Researcher: A glutamate juts from a helix of our target, a CRM domain-containing protein from the FCB group, and the binder is a nanobody that sits against it.

The target sequence is MSDLTSKQRAHLRGLAHPLKPTVHIGKEGVTDAAVDNLLETLAGSELVKVRVLEAAPQSAKATAHALAAKVADAVVIQVMGRNVTLYRPDPDEPEIRLPR

The starting nanobody is QVQLVESGGGSVQAGGSLRLSCAASGTRYPPRTMGWFRQAPGKEREGVAALRTKKGTTYYADSVKGRFTVSLDNAKNTVYLQMNSLKPEDTALYYCAATFDTLRNELEPSEYRYWGQGTQVTVSA

Predicted complex (target, then binder):
């Protein structure tokens, strides 16, 4: 979490820029089902963009923190408008190589 | 959502063998880790064996090493537990569990999110 350097975070933000949101948070907010969906999505990709819809009960920033608190090793990389980028490295086969 | 269905439990005499199966369904991706747990009457649930589905790495409780083997059929999202040289102290309700979380301890029950209903294994002296 706090272990990522500014350079590493900038690298991850660059990788996240072209991504489409694959997880949506709507009027029910951060539910167990939403966390399950995020966890399964992270099994397929170390970097996930989440869209916080206008109907959501919390801000994108609050939503980002709520999601990261419920997913071990997940880090909030960016909150930009209603888009949240989360990073969770794959400990078995990392895909993203972080700069030093 | 994620469903885990165990089968293969039953009664056997000491020294015998059983093979448990656990089929996972209702997911877009295979669970990251699948494991076997057991609970005997009056005892806490304990980890028996687990497998990282991607690399196939296996983990075993000391009490079952050399006797039990966990394996995976990726095509069926099914994990197996081959139990050989069974002892009366292996008698328990055996649960399949799975998670997409990263884990610190693959044999720690509290780190798993999804659980089957359990299948009984009874080993007579």
């Amino acid at each position: 979490m706090s272990d990522l350097t500014s350079k590493q975070r900038a690298h991850l933000r660059g990788l996240a820029h072209p991504l489409k949101p694959t997880v949506h948070i709507g009027k029910e907010g951060v539910t167990d089902a939403a966390v399950d969906n995020l966890l399964e999505t992270l099994a397929g990709s170390e970097l996930v963009k989440v869209r916080v819809l206008e109907a959501a009960p919390q801000s994108a920033k609050a939503t980002a923190h709520a999601l990261a608190a419920k997913v071990a090793d997940a880090v909030v990389i960016q909150v930009m408008g209603r888009n949240v980028t989360l990073y969770r490295p794959d400990p078995d086969e990392p895909e993203i190589r972080l700069p030093r | 959502q994620v469903q885990l269905v165990e089968s293969g439990g039953g009664s056997v005499q000491a020294g015998g063998s059983l093979r448990l199966s656990c089929a996972a369904s209702g997911t877009r991706y295979p669970p990251r880790t699948m494991g076997w747990f057991r609970q005997a009457p009056g005892k806490e649930r304990e980890g028996v064996a687990a497998l990282r589905t991607k690399k196939g790495t296996t983990y075993y409780a000391d009490s079952v090493k050399g006797r039990f083997t966990v394996s995976l059929d990726n095509a069926k999202n099914t994990v197996y537990l081959q139990m050989n040289s069974l002892k009366p102290e292996d008698t328990a309700l055996y649960y399949c569990a799975a998670t997409f979380d990263t884990l610190r301890n693959e044999l720690e029950p509290s780190e798993y999110r999804y659980w089957g209903q359990g299948t009984q294994v009874t080993v007579s002296a």

Numbering is sequential along each chain, with no antibody scheme. How do they meet?

Modeller: All structures and binding effects here are predicted from modelled interfaces, not measured. That glutamate, E40, belongs to a helical stretch with D36, N37, L39, T41, A43 and G44. The site also includes the target's K70, strand residue D73 and an acidic loop from R88 to E93. The nanobody's CDR1 and CDR3 touch both helix and loop, while CDR2 faces the loop. Each replacement is made in the nanobody and compared with the parent, the best design so far.

Researcher: Would Y114N, in CDR3, disrupt binding?

Modeller: Yes, the prediction is a severe disruption. The tyrosine lies against the target's D36 and hydrogen-bonds to it. Asparagine keeps no steady contact, probably because it is too short. New salt bridges elsewhere do not compensate.

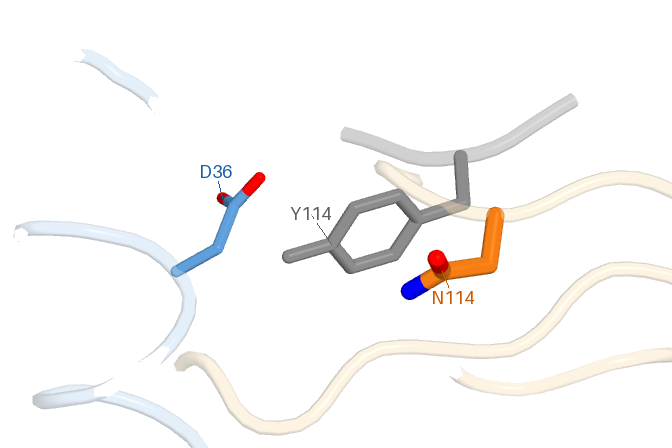
Y114N beside the target's D36, with the old side chain gray, the new one orange and target residues blue. These views use one predicted model apiece and draw its polar contacts as dashes; only those that persist from model to model count as bonds in the text.

Researcher: Should T102F, also in CDR3, bind worse than the parent?

Modeller: No, it should bind about equally well. Threonine hydrogen-bonds to the target's D73 and touches R88 and P91. Phenylalanine gives up that bond but spreads over D73 and R88 through P91, while the binder's R32 and K54 lose some loop contacts. It looks like an even trade, and the parent stays.

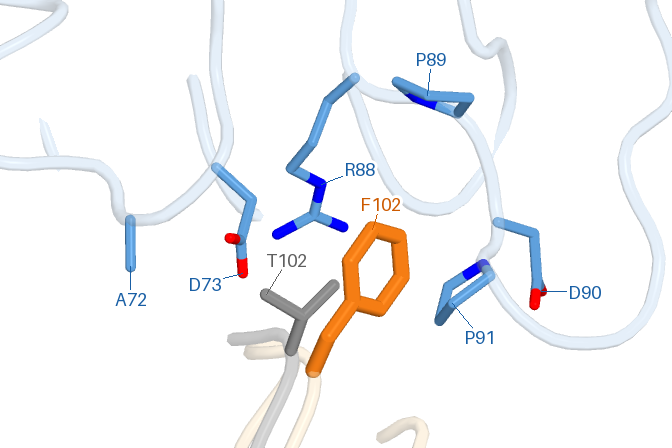
T102F with target residues D73 and R88 through P91.

Researcher: Does F100L make a weaker binder?

Modeller: Yes, far weaker in the prediction. This CDR3 phenylalanine rests on the target's L39, E40 and A43, and its backbone hydrogen-bonds to R88. With leucine, no reliable binding arrangement emerges, which suggests that hydrophobicity alone cannot replace the broad ring.

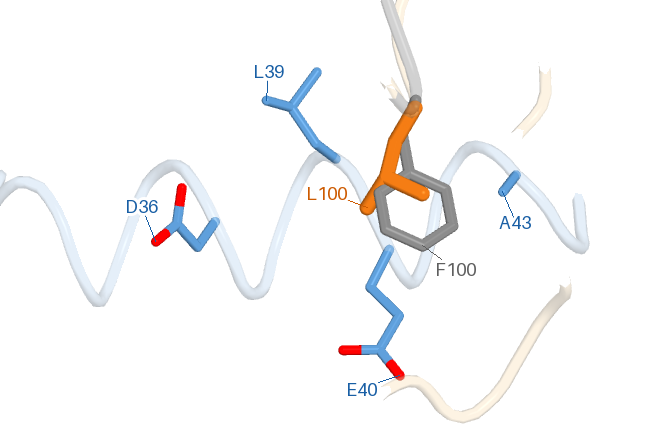
F100L with target residues D36, L39, E40 and A43.

Researcher: If T102S were made, would binding suffer?

Modeller: Yes, it is expected to suffer badly. Serine keeps the hydroxyl but only grazes the target's D73, R88 and P91. Threonine's methyl group presumably supplies packing and helps orient the hydrogen bond.

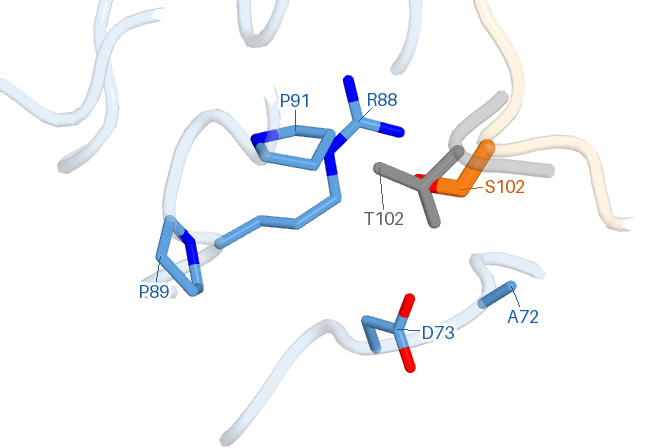
T102S with target residues D73, R88 and P91.

Researcher: Quick check on Y114F: gain, loss or wash?

Modeller: A large predicted loss. The ring still lies on the target's D36, but the hydrogen bond goes with the hydroxyl. Taken with the asparagine design, this suggests the position needs both tyrosine's reach and its polar tip.

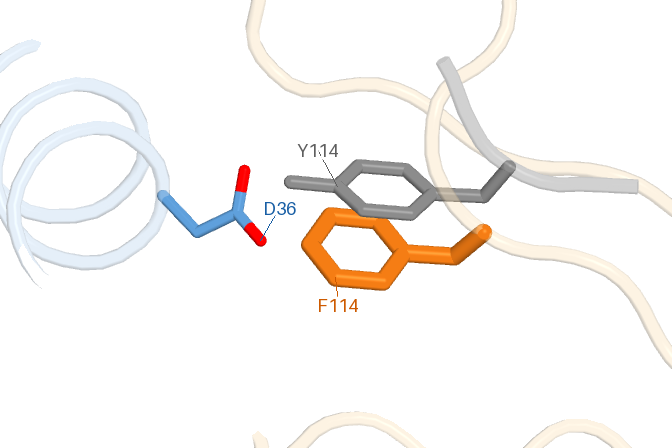
Y114F beside the target's D36.

Researcher: Would R32G+K54D disrupt binding?

Modeller: Yes, severely, by prediction. R32 in CDR1 forms salt bridges with the target's D90 and D92, and K54 in CDR2 with D90 and E93. The new design finds no convincing pose. Removing positive charge and adding negative charge opposite an acidic loop is a likely cause, though the blame cannot be divided between the replacements.

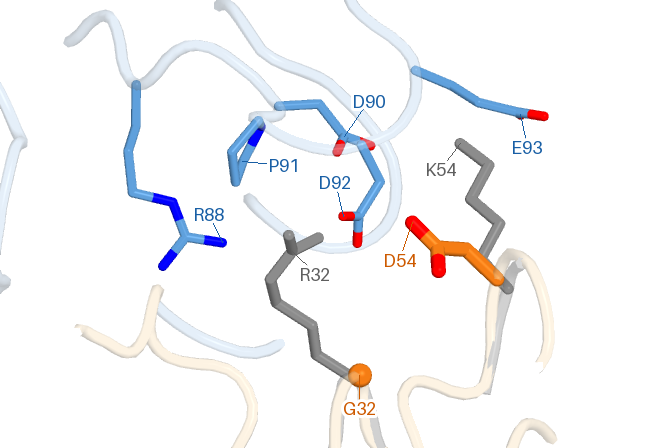
R32G+K54D laid onto the parent's pose, with target residues D90, D92 and E93.

Researcher: Should R28A, in CDR1, bind worse than the parent?

Modeller: Yes, it is predicted to bind far worse. The arginine hydrogen-bonds to the target's N37 and T41, lies along E40 and forms a salt bridge with it. Alanine retains only the backbone hydrogen bond to E40, so the side chain appears to be an anchor.

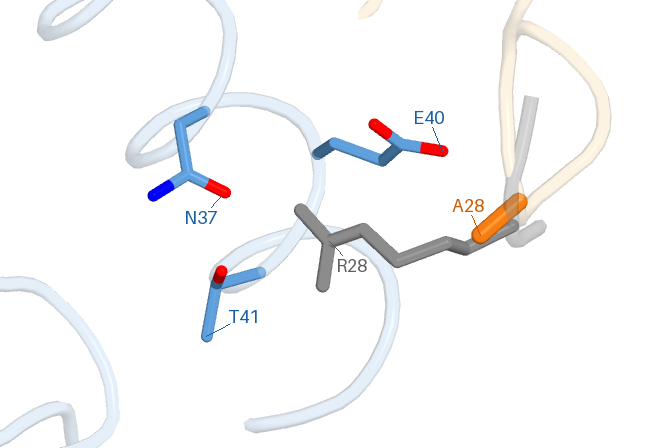
R28A with target residues N37, E40 and T41.

Researcher: Does F100W+T102F weaken binding?

Modeller: No, predicted binding is stronger, and this design becomes the parent. Tryptophan keeps the contacts with the target's L39, E40, A43 and R88, while F102 again covers D73 and the loop. Since T102F alone is neutral, the gain points to tryptophan, at least alongside F102. Its larger ring may cover the same helical patch more fully.

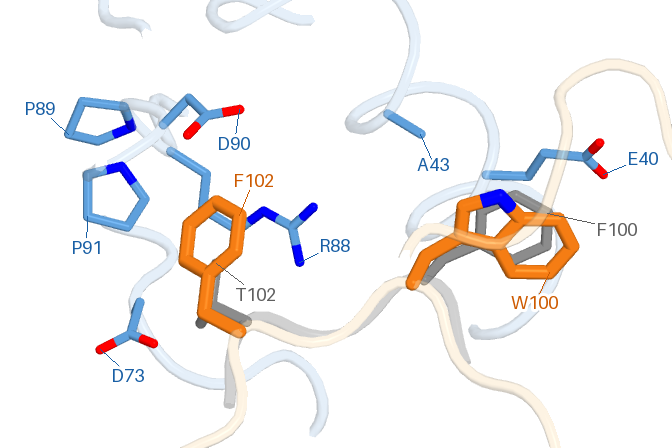
F100W+T102F with target residues E40, A43, D73 and R88 through P91.

Researcher: If K55R were made in CDR2, would binding suffer?

Modeller: No, it is expected to hold steady. In this parent, the lysine touches the target's E93, and arginine adds a salt bridge there. An exposed charge pair may earn little in competition with water. The lysine stays.

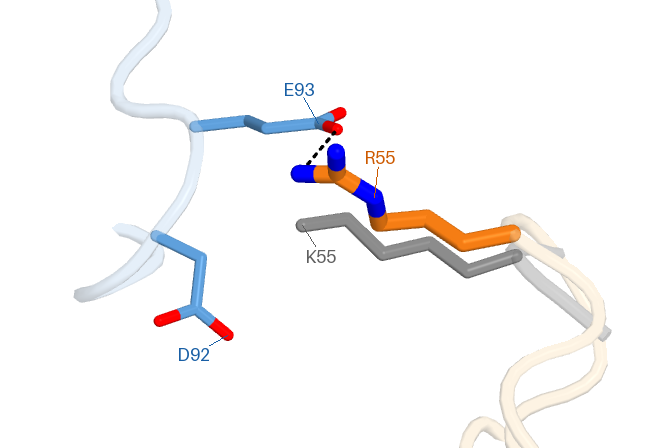
K55R with target residues D92 and E93.

Researcher: And R28D: gain, loss or wash?

Modeller: A heavy predicted loss. Arginine's network with the target's N37, E40 and T41 gives way to a complex with no dependable pose. Aspartate is short, like the alanine tried here, and probably also repels E40.

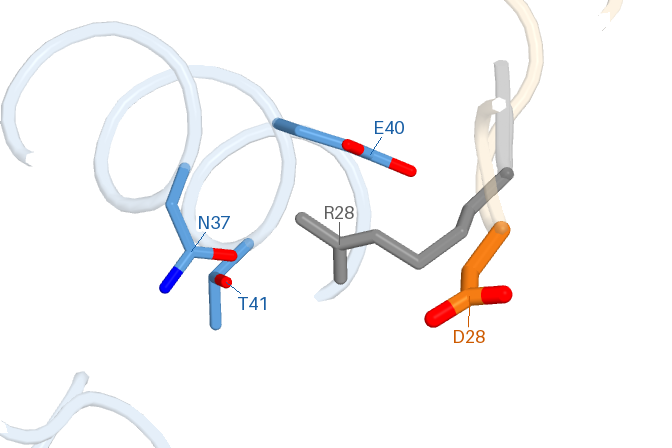
R28D with target residues N37, E40 and T41.

Researcher: Would W100S disrupt binding?

Modeller: Yes, predicted binding drops. Serine keeps the backbone hydrogen bond to the target's R88 but loses the packing on L39, E40 and A43, and the binder's Y29 slips off E40. As with leucine, the missing aromatic surface is the likely problem. Leucine's larger drop comes from a different parent, so the two are not directly comparable.

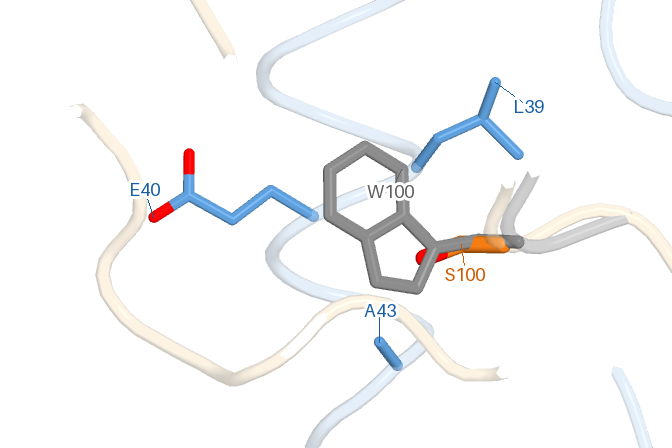
W100S with target residues L39, E40 and A43.

Researcher: Should P31F, in CDR1, bind worse than the parent?

Modeller: No, it should bind better, and it becomes the parent. Neither proline nor phenylalanine touches the target steadily, so contacts do not explain the gain. An effect on the shape of CDR1 is only a guess.

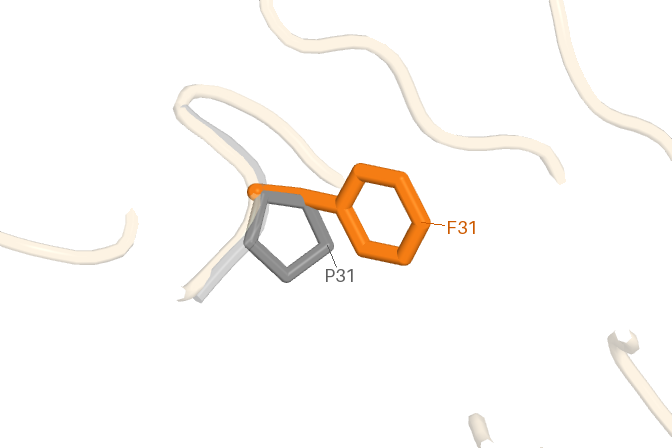
P31F, with no target residue close enough to be drawn.

Researcher: Does Y29R, nearby, make a weaker binder?

Modeller: No, a stronger one by prediction, so it is carried forward. Tyrosine lies on the target's E40 and G44, with a backbone hydrogen bond to E40. Arginine keeps all that and reaches A43, while the binder's K55 gains a salt bridge to E93. R29 itself forms no salt bridge, so a better fit along the helix may be what helps.

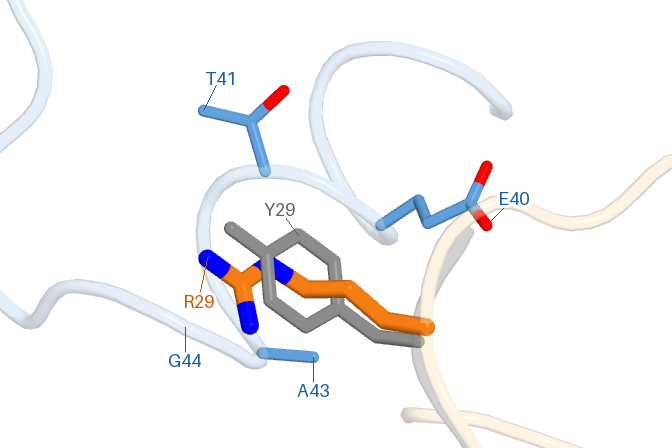
Y29R with target residues E40, A43 and G44.

Researcher: If R29Q were made, would binding suffer?

Modeller: No, it should hold steady, and the parent stays. Glutamine loses the target's G44 but keeps the backbone bond to E40 and the packing on E40 and A43. Positive charge seems unnecessary here, and reaching A43 may matter more.

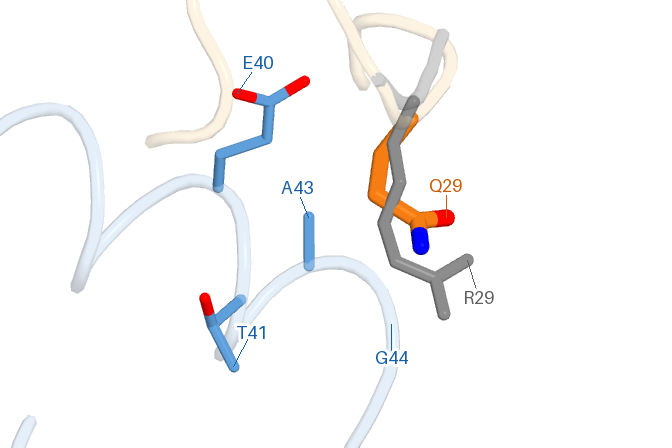
R29Q with target residues E40, A43 and G44.

Researcher: What about F102M: gain, loss or wash?

Modeller: A predicted loss. Methionine still touches the target's R88, D90 and P91 but lets go of D73 and P89, and a new salt bridge from the binder's R104 to D73 does not make up for it. A flexible chain apparently offers neither phenylalanine's broad face nor threonine's hydrogen bond.

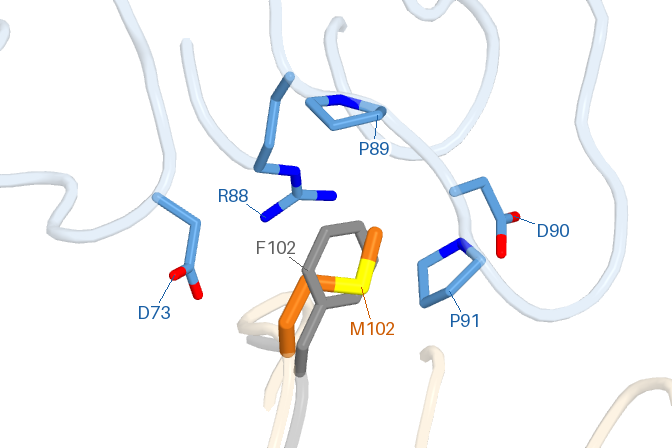
F102M with target residues D73 and R88 through P91.

Researcher: Would R29H+R52Y disrupt binding?

Modeller: No, predicted binding looks undisturbed, so the parent is kept. Histidine preserves the contacts with the target's E40, A43 and G44 and adds a hydrogen bond to the backbone of A43. In CDR2, tyrosine gives up R52's salt bridge to D92 and merely brushes E93. Both replacements may be harmless, or their effects may cancel.

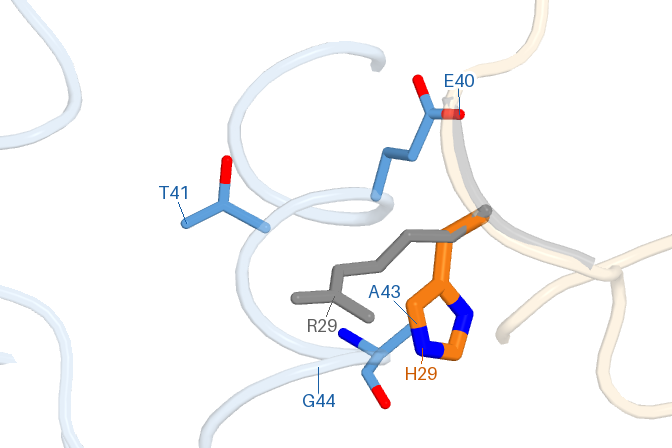
R29H with target residues E40, A43 and G44.

Researcher: Should T27K+F102E bind worse than the parent?

Modeller: Yes, far worse in the prediction. Position 27 in CDR1 hardly reaches the target's E40 with either side chain. Glutamate at 102 gains a backbone hydrogen bond to D73 but keeps its packing only on P91, and puts negative charge beside D73. The binder's K54 and K55 also lose their salt bridges to E93. Repulsion and lost packing make F102E the likelier cause, although it is not tested alone.

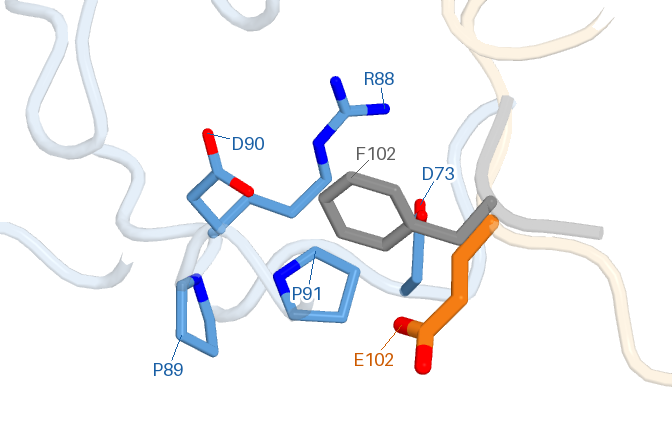
F102E with target residues D73 and R88 through P91.

Researcher: Which design is best overall?

Modeller: The one carrying Y29R+P31F+F100W+T102F. It has a confidently modelled interface and is predicted to bind far better than the starting nanobody.

Its sequence is QVQLVESGGGSVQAGGSLRLSCAASGTRRPFRTMGWFRQAPGKEREGVAALRTKKGTTYYADSVKGRFTVSLDNAKNTVYLQMNSLKPEDTALYYCAATWDFLRNELEPSEYRYWGQGTQVTVSA

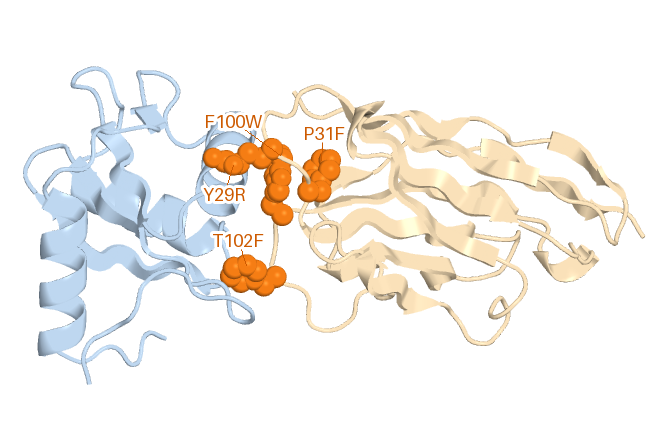
The final complex, with the target pale blue, the binder pale orange and side chains that differ from the start as orange spheres.

Researcher: What does this target want from a binder?

Modeller: On the target's helix, the predictions favor arginine at binder position 28 for N37, E40 and T41, a large aromatic at 100, preferably tryptophan, over L39, E40 and A43, and tyrosine at 114 to hydrogen-bond with D36. Position 29 is more forgiving, with arginine and glutamine both reaching A43. Phenylalanine is favored at 31, for reasons the contacts leave open.

Against D73 and the loop, they favor phenylalanine at 102, though threonine does as well in the starting design. They also favor keeping positive side chains opposite D90, D92 and E93, particularly the pair at 32 and 54, while 55 accepts lysine or arginine.

They argue against shortening 28, removing the ring at 100 or the hydroxyl at 114, and using serine or methionine at 102. Every design that brings a new acidic side chain to this already acidic site is predicted to bind far worse, so that is best avoided too.